Reading a nanobody's interface with a bacterial MoaD family protein

The starting design is a 126-residue nanobody that lays its three CDR loops against the strands and adjoining loops of its target, a bacterial MoaD family protein. All structures and binding effects here come from computer prediction, not from laboratory experiments.

Target: MTVKYFGDIRPLVGGRKAEEWRQPEPEVRSLLKALGKRHPALENRLWEGDQLSSTMIILVNGRSIDFLNGIKTSLQPDDLVDVFPVEAGG

Starting design: DVQLVESGGGLVQAGGSLRVSCAASGRTGGILLMGWFRQAPGKEREFVAAILWILGSTYYADSVKGRFTISRDSAKNTVYLQMNSLKPEDTAVYYCAASLTFFEERVGEIGFYDYWGQGTQVTVSS

The predicted pose of the binder on its target:
Amino acid sequence: MTVKYFGDIRPLVGGRKAEEWRQPEPEVRSLLKALGKRHPALENRLWEGDQLSSTMIILVNGRSIDFLNGIKTSLQPDDLVDVFPVEAGG
Amino acid sequence: DVQLVESGGGLVQAGGSLRVSCAASGRTGGILLMGWFRQAPGKEREFVAAILWILGSTYYADSVKGRFTISRDSAKNTVYLQMNSLKPEDTAVYYCAASLTFFEERVGEIGFYDYWGQGTQVTVSS
């Protein structure tokens, strides 16, 4: 699957705009946990306890997971996942 | 559901300026992208500009870059298109559009927009 990074997330992943994720991840939750392991600077941005931080917006195939199944949203090997920050100003 | 209402269209002389607005109402929380398309008589509807709601990133058709500015007012759920240095070829009905979907490489594609306004006429006289 392809993971894309936007805004001030990019510095937290070494300046990457995208990366290919070749390992099977059944759900958004497992993908995000794996991304935090690979990119330790991203970890604290992703999580507020056991929940996705309110400072993060995640898209799967262009749609917000808030309108899917949240962090339990199922993933397929060819899915596109976008990782956005909540924008701090206008 | 989402309703989009355009305003601010009118008649303006070439070289002039005009600002059109689009107010979104209803269930707006899922909107990721808002933008403007235009349709001149006898032509297909074409992309003008878009703004990514959550980051404020802007996208423009080449024909309007440097002349048109898209902006937003998050408190009013409103997008604006400031059109400067207007030319007769800018004459068209301008349509506001909103999308629940975002693919950065496809922001200019009409098929990815879920909601449309009724349009506002902009006429640029020579």

Residues are numbered sequentially along each chain, without an antibody numbering scheme. The binder's Leu32 (CDR1), Leu52, Ile54 and Leu55 (CDR2) and Phe102 (CDR3) cover a hydrophobic patch formed by the target's Phe6, Ile57, Leu59, Phe84 and Pro85. Binder residues Thr101 and Phe103 lie by the target loop around Gly62, and framework Arg72 forms a salt bridge with target Glu87. Each candidate is made from, and compared with, the working design, meaning the best so far. Substitutions are always in the binder.

1. Do asparagine in place of Leu55, glutamine in place of Thr101 and tyrosine in place of Phe102 make the binder–target association less stable? Leu55 rests on target Phe84 and Pro85, and Thr101 on Gly62. Phe102 contacts Phe6, Leu59 and Phe84 and shares a backbone hydrogen bond with Gly62. Result: No, predicted stability is about the same, and the starting design stays. Asn55 only grazes the target, Gln101 adds contact with Arg63, and Tyr102 keeps Phe84 and the backbone bond. Gains and losses may cancel.

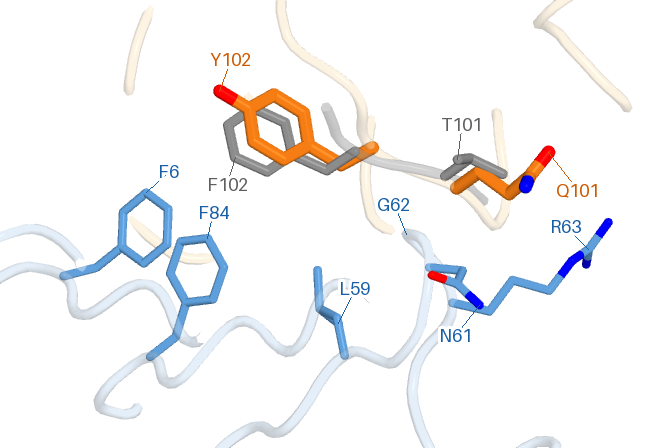
Tyrosine replacing Phe102 and glutamine replacing Thr101 near target Gly62, Arg63 and Phe84, with old side chains gray, new ones orange and target residues blue. In every panel, a dashed line is a polar contact in that particular model; the description keeps to bonds found in a majority of the models.

2. Is it true that tyrosine in place of Phe102, the ring against target Phe6, Leu59 and Phe84, would by itself leave binding unaffected? Result: Yes, predicted binding is essentially unaffected, and the substitution is not kept. Tyrosine preserves those contacts and the Gly62 bond, suggesting that the ring does the work and the hydroxyl is tolerated.

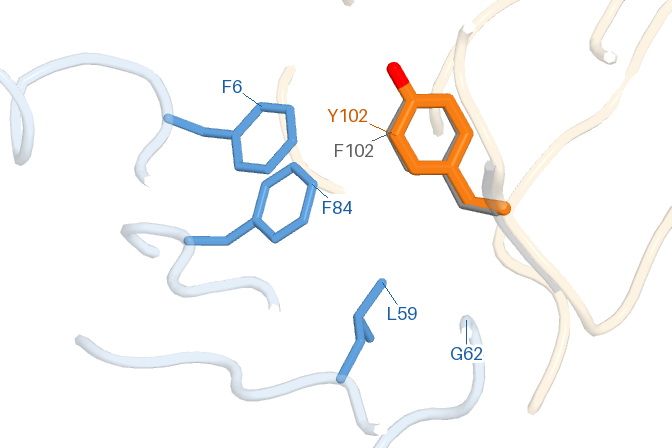
Tyrosine replacing Phe102 beside target Phe6, Leu59, Gly62 and Phe84.

3. Does asparagine in place of Leu55, which lies on target Phe84 and Pro85, weaken or strengthen binding on its own? Result: It weakens predicted binding, so leucine stays. Asn55 touches Phe84 and Glu87 but gives up Pro85. In this setting, a polar amide probably covers the hydrophobic edge less well.

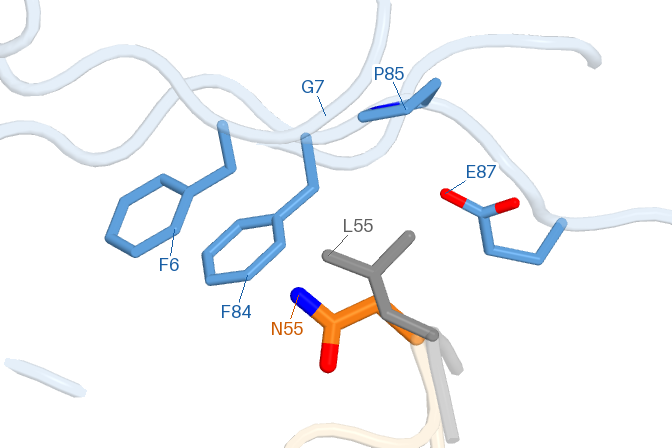
Asparagine replacing Leu55 near target Phe84, Pro85 and Glu87.

4. Do asparagine in place of Leu55 and glutamine in place of Thr101 make the association less stable? The old residues contact target Phe84 and Pro85, and Gly62, respectively. Result: Yes, the modelled association becomes less stable, and the pair is dropped. Asn55 again loses Pro85, while Gln101 shifts to Arg63. A new salt bridge between binder Glu105 and target Lys4 apparently fails to compensate.

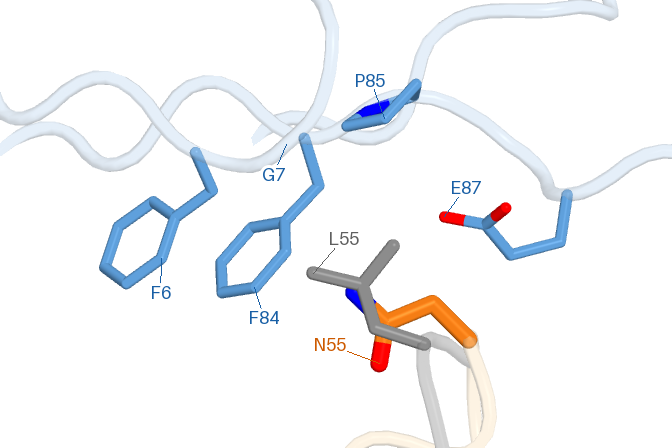
Asparagine replacing Leu55 beside target Phe6, Phe84, Pro85 and Glu87.

5. Would arginine in place of Gly30, phenylalanine in place of Leu32 and leucine in place of Glu104 leave binding unaffected? Gly30 brushes target Phe67, Leu32 sits on Leu59, and Glu104 skims Phe6. Result: No, predicted binding drops sharply, and the candidate is discarded. No reliable bound arrangement emerges. Larger side chains may crowd CDR1, but no single substitution can be blamed.

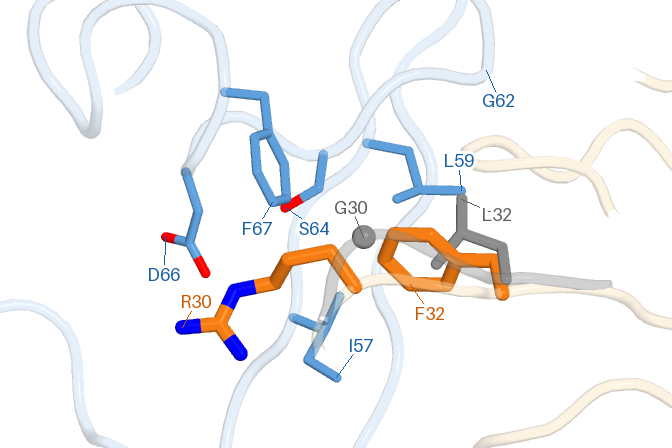
Phenylalanine replacing Leu32 and arginine replacing Gly30, overlaid on the working design's pose near target Leu59 and Phe67.

6. Does glutamate in place of Leu100, a CDR3 residue in faint contact with target Gly62 and Arg63, weaken or strengthen binding? Result: Neither; predicted binding is steady, and leucine remains. Glu100 stays just as peripheral and forms no salt bridge. Having an opposite charge nearby seems insufficient.

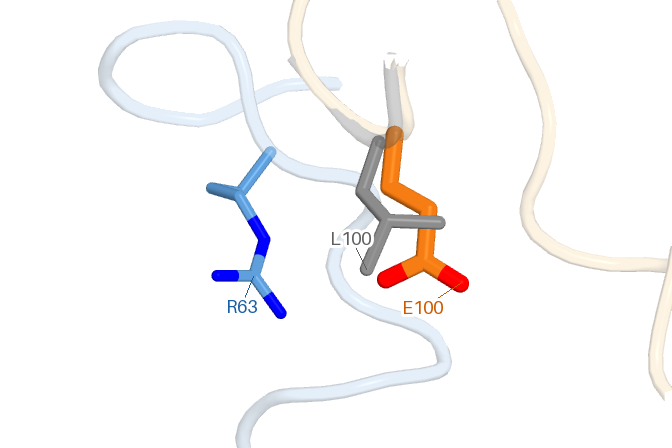
Glutamate replacing Leu100 near target Arg63.

7. Does serine in place of Gly29, a CDR1 residue that grazes target Phe67, make the association less stable? Result: No, computed stability is about the same, and glycine stays. Serine also only brushes Phe67, so a small side chain probably has room but little to grip.

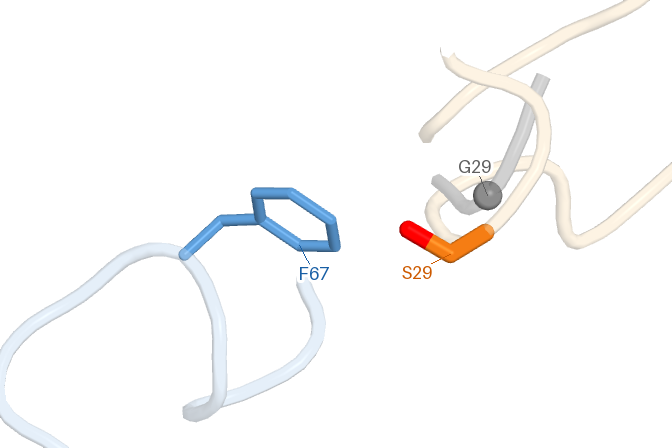
Serine replacing Gly29 near target Phe67.

8. Is it true that threonine in place of Gly29, at that same light contact with target Phe67, would leave binding unaffected? Result: Yes, expected binding is essentially unaffected, and the working design stands. The extra methyl group adds no firm contact, again suggesting a permissive rim position.

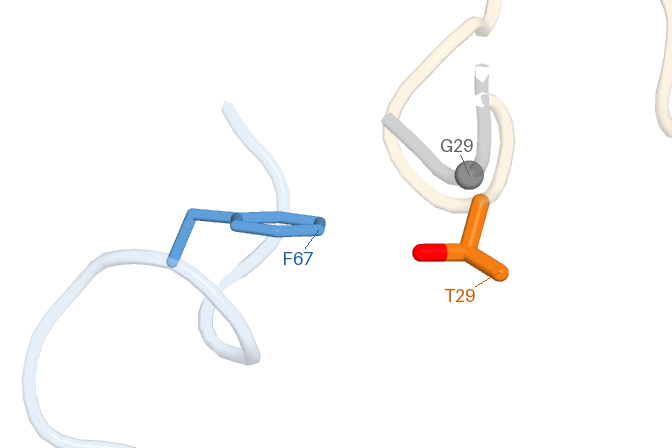
Threonine replacing Gly29 near target Phe67.

9. Do lysine in place of Ile54 and tyrosine in place of Phe103 weaken or strengthen binding? Ile54 meets target Ile57 and Phe84, and Phe103 lies against Asn61, Gly62 and Leu80. Result: Neither; predicted binding holds steady, and neither substitution is kept. Lys54 loses Phe84 but retains Ile57 and makes a backbone hydrogen bond with Glu87. Tyr103 keeps its packing and bonds to the Asn61 backbone. The new bonds may just offset the lost contact.

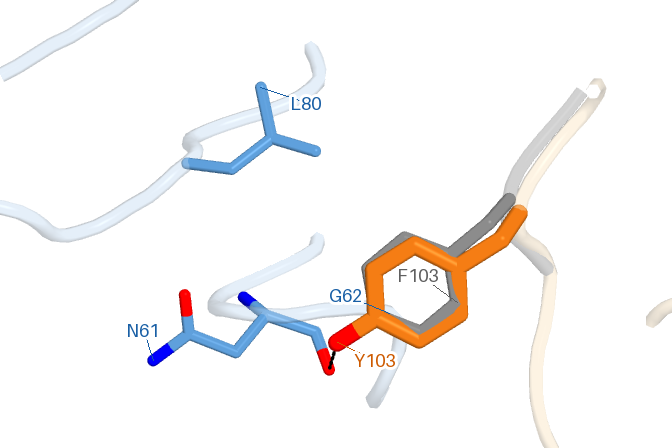
Tyrosine replacing Phe103 beside target Asn61, Gly62 and Leu80.

10. Do serine in place of Ile54 and lysine in place of Glu105 make the association less stable? Ile54 contacts target Ile57 and Phe84, while Glu105 has no lasting contact. Result: No, modelled stability is about the same, and the working design is unchanged. Ser54 touches its neighbours only lightly, and Lys105 stays unengaged. The contacts do not explain why the lost packing costs so little.

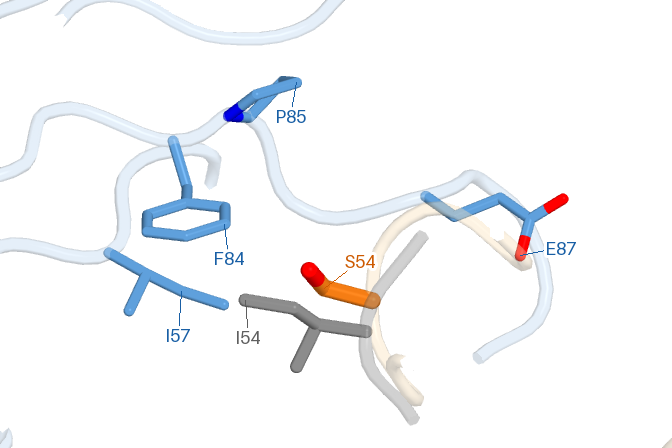
Serine replacing Ile54 near target Ile57, Phe84, Pro85 and Glu87.

11. Would tyrosine in place of Leu52, glycine in place of Phe102 and aspartate in place of Glu105 leave binding unaffected? Leu52 presses on target Phe84, Phe102 spans Phe6, Leu59 and Phe84, and Glu105 is unengaged. Result: No, predicted binding falls steeply, and the candidate is set aside. It has no dependable placement on the target. Removing the central ring is a plausible cause, although a bulkier residue 52 could also contribute.

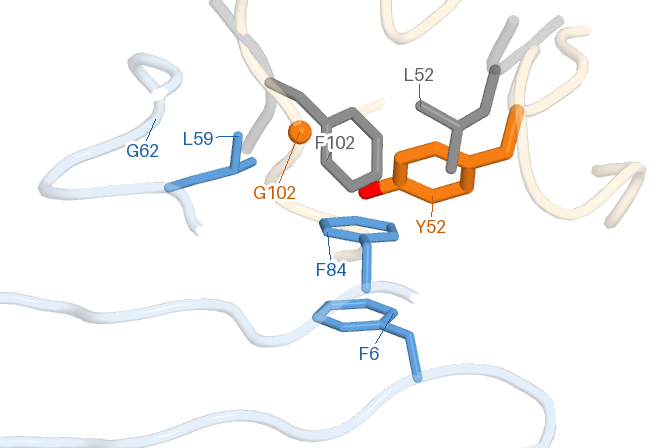
Glycine replacing Phe102 and tyrosine replacing Leu52 near target Phe6, Leu59 and Phe84.

12. Do proline in place of Gly30, asparagine in place of Leu55 and tyrosine in place of Phe102 weaken or strengthen binding? Gly30 skims target Phe67, Leu55 covers Phe84 and Pro85, and Phe102 contacts Phe6, Leu59 and Phe84. Result: They strengthen predicted binding, and this becomes the working design. Pro30 settles against Phe67, Asn55 lies on Glu87, and Tyr102 holds Leu59, Phe84 and the Gly62 bond. Binder Ile54 also reaches Leu59. Proline may stiffen CDR1 while offering Phe67 a nonpolar ring, but it is never tried alone, so the credit belongs to the combination.

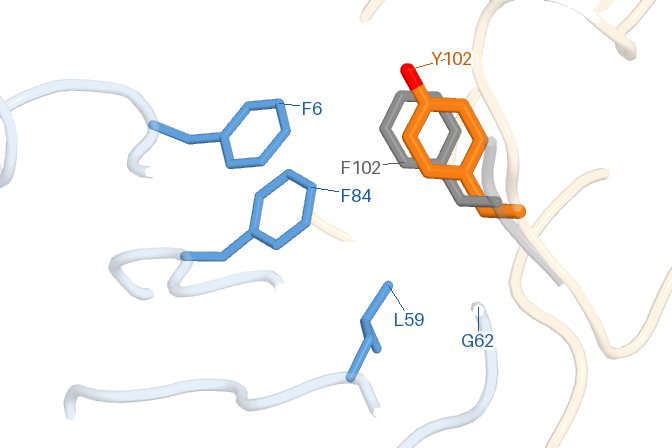
Tyrosine replacing Phe102 among target Phe6, Leu59, Gly62 and Phe84.

13. Do tyrosine in place of Leu32 and glutamine in place of Ile54 make the association less stable? Both old residues contact target Leu59, and Ile54 also meets Ile57 and Phe84. Result: Yes, the predicted association is far less stable, and the pair is dropped. No trustworthy complex is modelled. Position 54 has accepted polar residues before, and candidate 5 also put a ring at 32, so crowding there is the likelier, though unproven, cause.

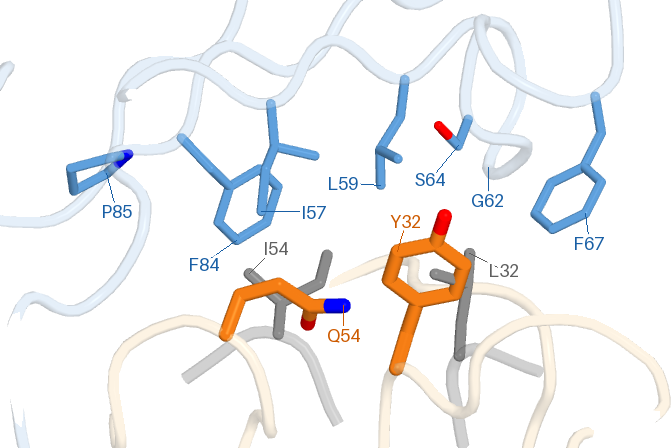
Glutamine replacing Ile54 and tyrosine replacing Leu32 near target Ile57, Leu59 and Phe84.

14. Is it true that glutamate in place of Leu100 and glutamine in place of Thr101 would leave binding unaffected? Leu100 grazes target Gly62 and Arg63, and Thr101 rests on Gly62. Result: No, predicted binding rises, and both are carried forward. Glu100 forms a salt bridge with Arg63. Gln101 lies against Gly62 and Arg63 and hydrogen bonds to Arg63 and the Asn61 backbone. Neither substitution brought a gain in earlier candidates, so glutamine may hold the arginine where glutamate can reach it, or the altered background may matter.

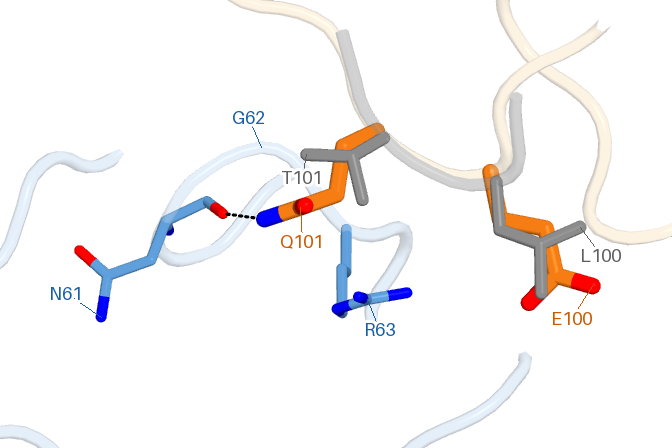
Glutamine replacing Thr101 and glutamate replacing Leu100 beside target Asn61, Gly62 and Arg63.

15. Does leucine in place of Phe112, a CDR3 residue without persistent target contact, weaken or strengthen binding? Result: It strengthens predicted binding, and Leu112 joins the working design. Leucine makes no steady contact either, so the contacts offer no explanation. An indirect effect on the loop's shape is possible.

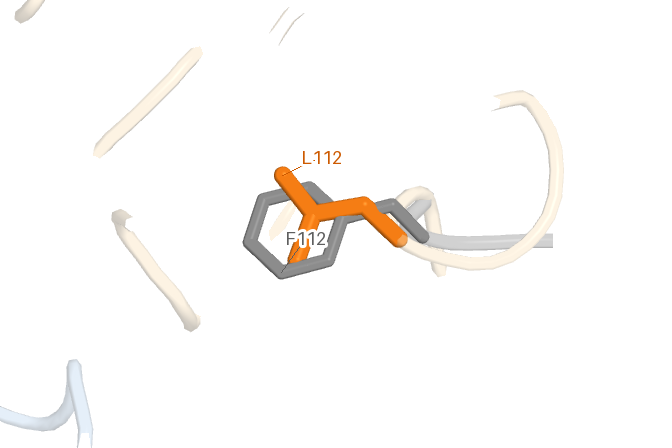
Leucine replacing Phe112, with no target residue close enough to be drawn.

16. Do leucine in place of Arg27, histidine in place of Tyr102 and leucine in place of Phe103 make the association less stable? Arg27, in CDR1, brushes target Phe67. Tyr102 covers Phe6, Leu59 and Phe84, and Phe103 meets Asn61, Gly62 and Leu80. Result: Yes, computed stability falls greatly, and none is kept. The binder finds no convincing position. Smaller replacements for both CDR3 rings probably undermine the hydrophobic core, though their effects cannot be separated.

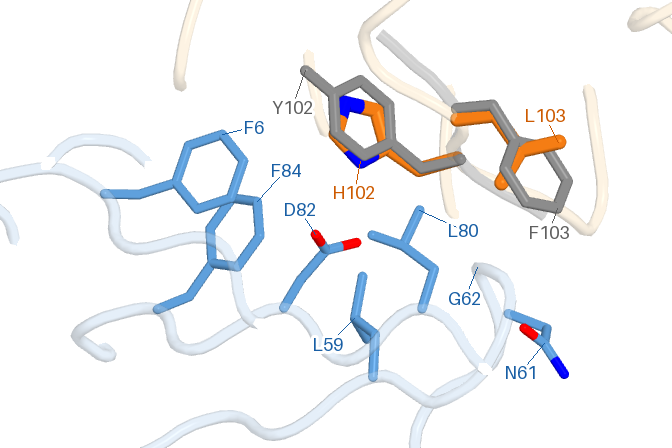
Histidine replacing Tyr102 and leucine replacing Phe103 near target Phe6, Leu59, Leu80 and Phe84.

17. Would tyrosine in place of Asn55, which lies against target Glu87, leave binding unaffected? Result: No, predicted binding drops, and asparagine stays. Tyr55 trades Glu87 for Gly7, Phe84 and Pro85 and hydrogen bonds to the Gly7 backbone, while binder Leu32 gains contact with Arg63. These added contacts do not explain the decline; the large ring may shift the binder unfavorably.

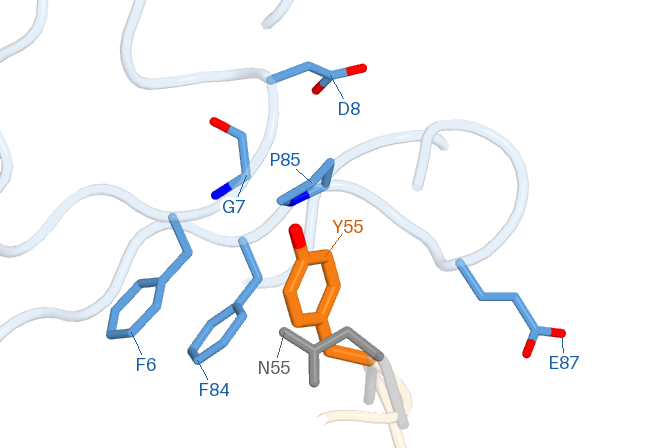
Tyrosine replacing Asn55 near target Gly7, Phe84, Pro85 and Glu87.

18. Do arginine in place of Leu52 and asparagine in place of Glu105 weaken or strengthen binding? Leu52 sits on target Phe84, and Glu105 lightly touches Lys4. Result: They greatly weaken predicted binding and are discarded. No reliable pose results. A long, charged side chain on the hydrophobic patch is the likelier cause, since position 105 tolerated a charge reversal in candidate 10.

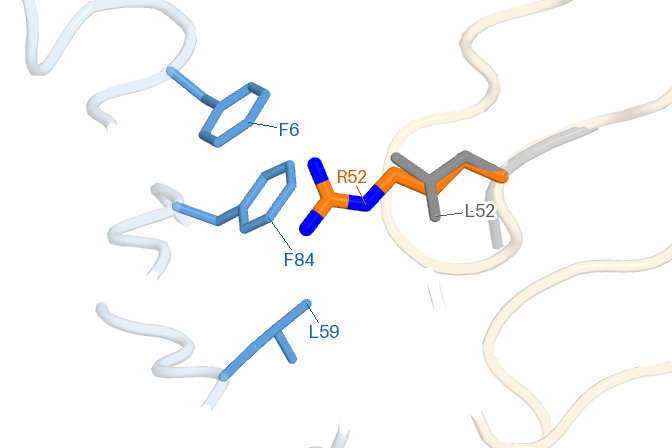
Arginine replacing Leu52, overlaid on the working design's pose near target Phe6, Leu59 and Phe84.

The best design overall is candidate 15, carrying Pro30, Asn55, Glu100, Gln101, Tyr102 and Leu112. Its interface is modelled with confidence, and it is predicted to bind far better than the starting design.

Final design: DVQLVESGGGLVQAGGSLRVSCAASGRTGPILLMGWFRQAPGKEREFVAAILWINGSTYYADSVKGRFTISRDSAKNTVYLQMNSLKPEDTAVYYCAASEQYFEERVGEIGLYDYWGQGTQVTVSS

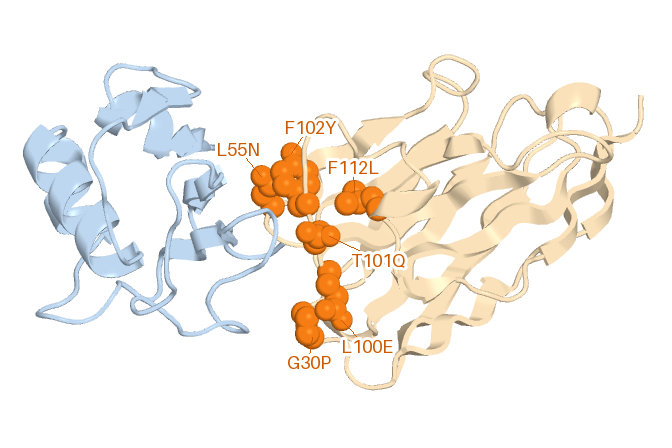
The whole final complex, with the target pale blue, the binder pale orange and side chains that differ from the start as orange spheres.

Against this target, the predictions favor a hydrophobic center with a polar edge. In the binder, that means phenylalanine or tyrosine at 102, covering target Phe6, Leu59 and Phe84 while its backbone pairs with Gly62, and a second such ring at 103 by Leu80. Leucines at 32 and 52 meet target Leu59 and Phe84, with the more forgiving Ile54 alongside. At the edge, Glu100 and Gln101 together engage target Arg63, and Pro30 rests on Phe67. Position 55 depends on context, with asparagine part of a gain only alongside Pro30 and Tyr102. Leucine is favored at 112 despite its lack of contact.

The predictions argue against tyrosine at 55 and, more tentatively because each came with other substitutions, against rings at 32, bulky or charged residues at 52, and smaller residues at 102 and 103.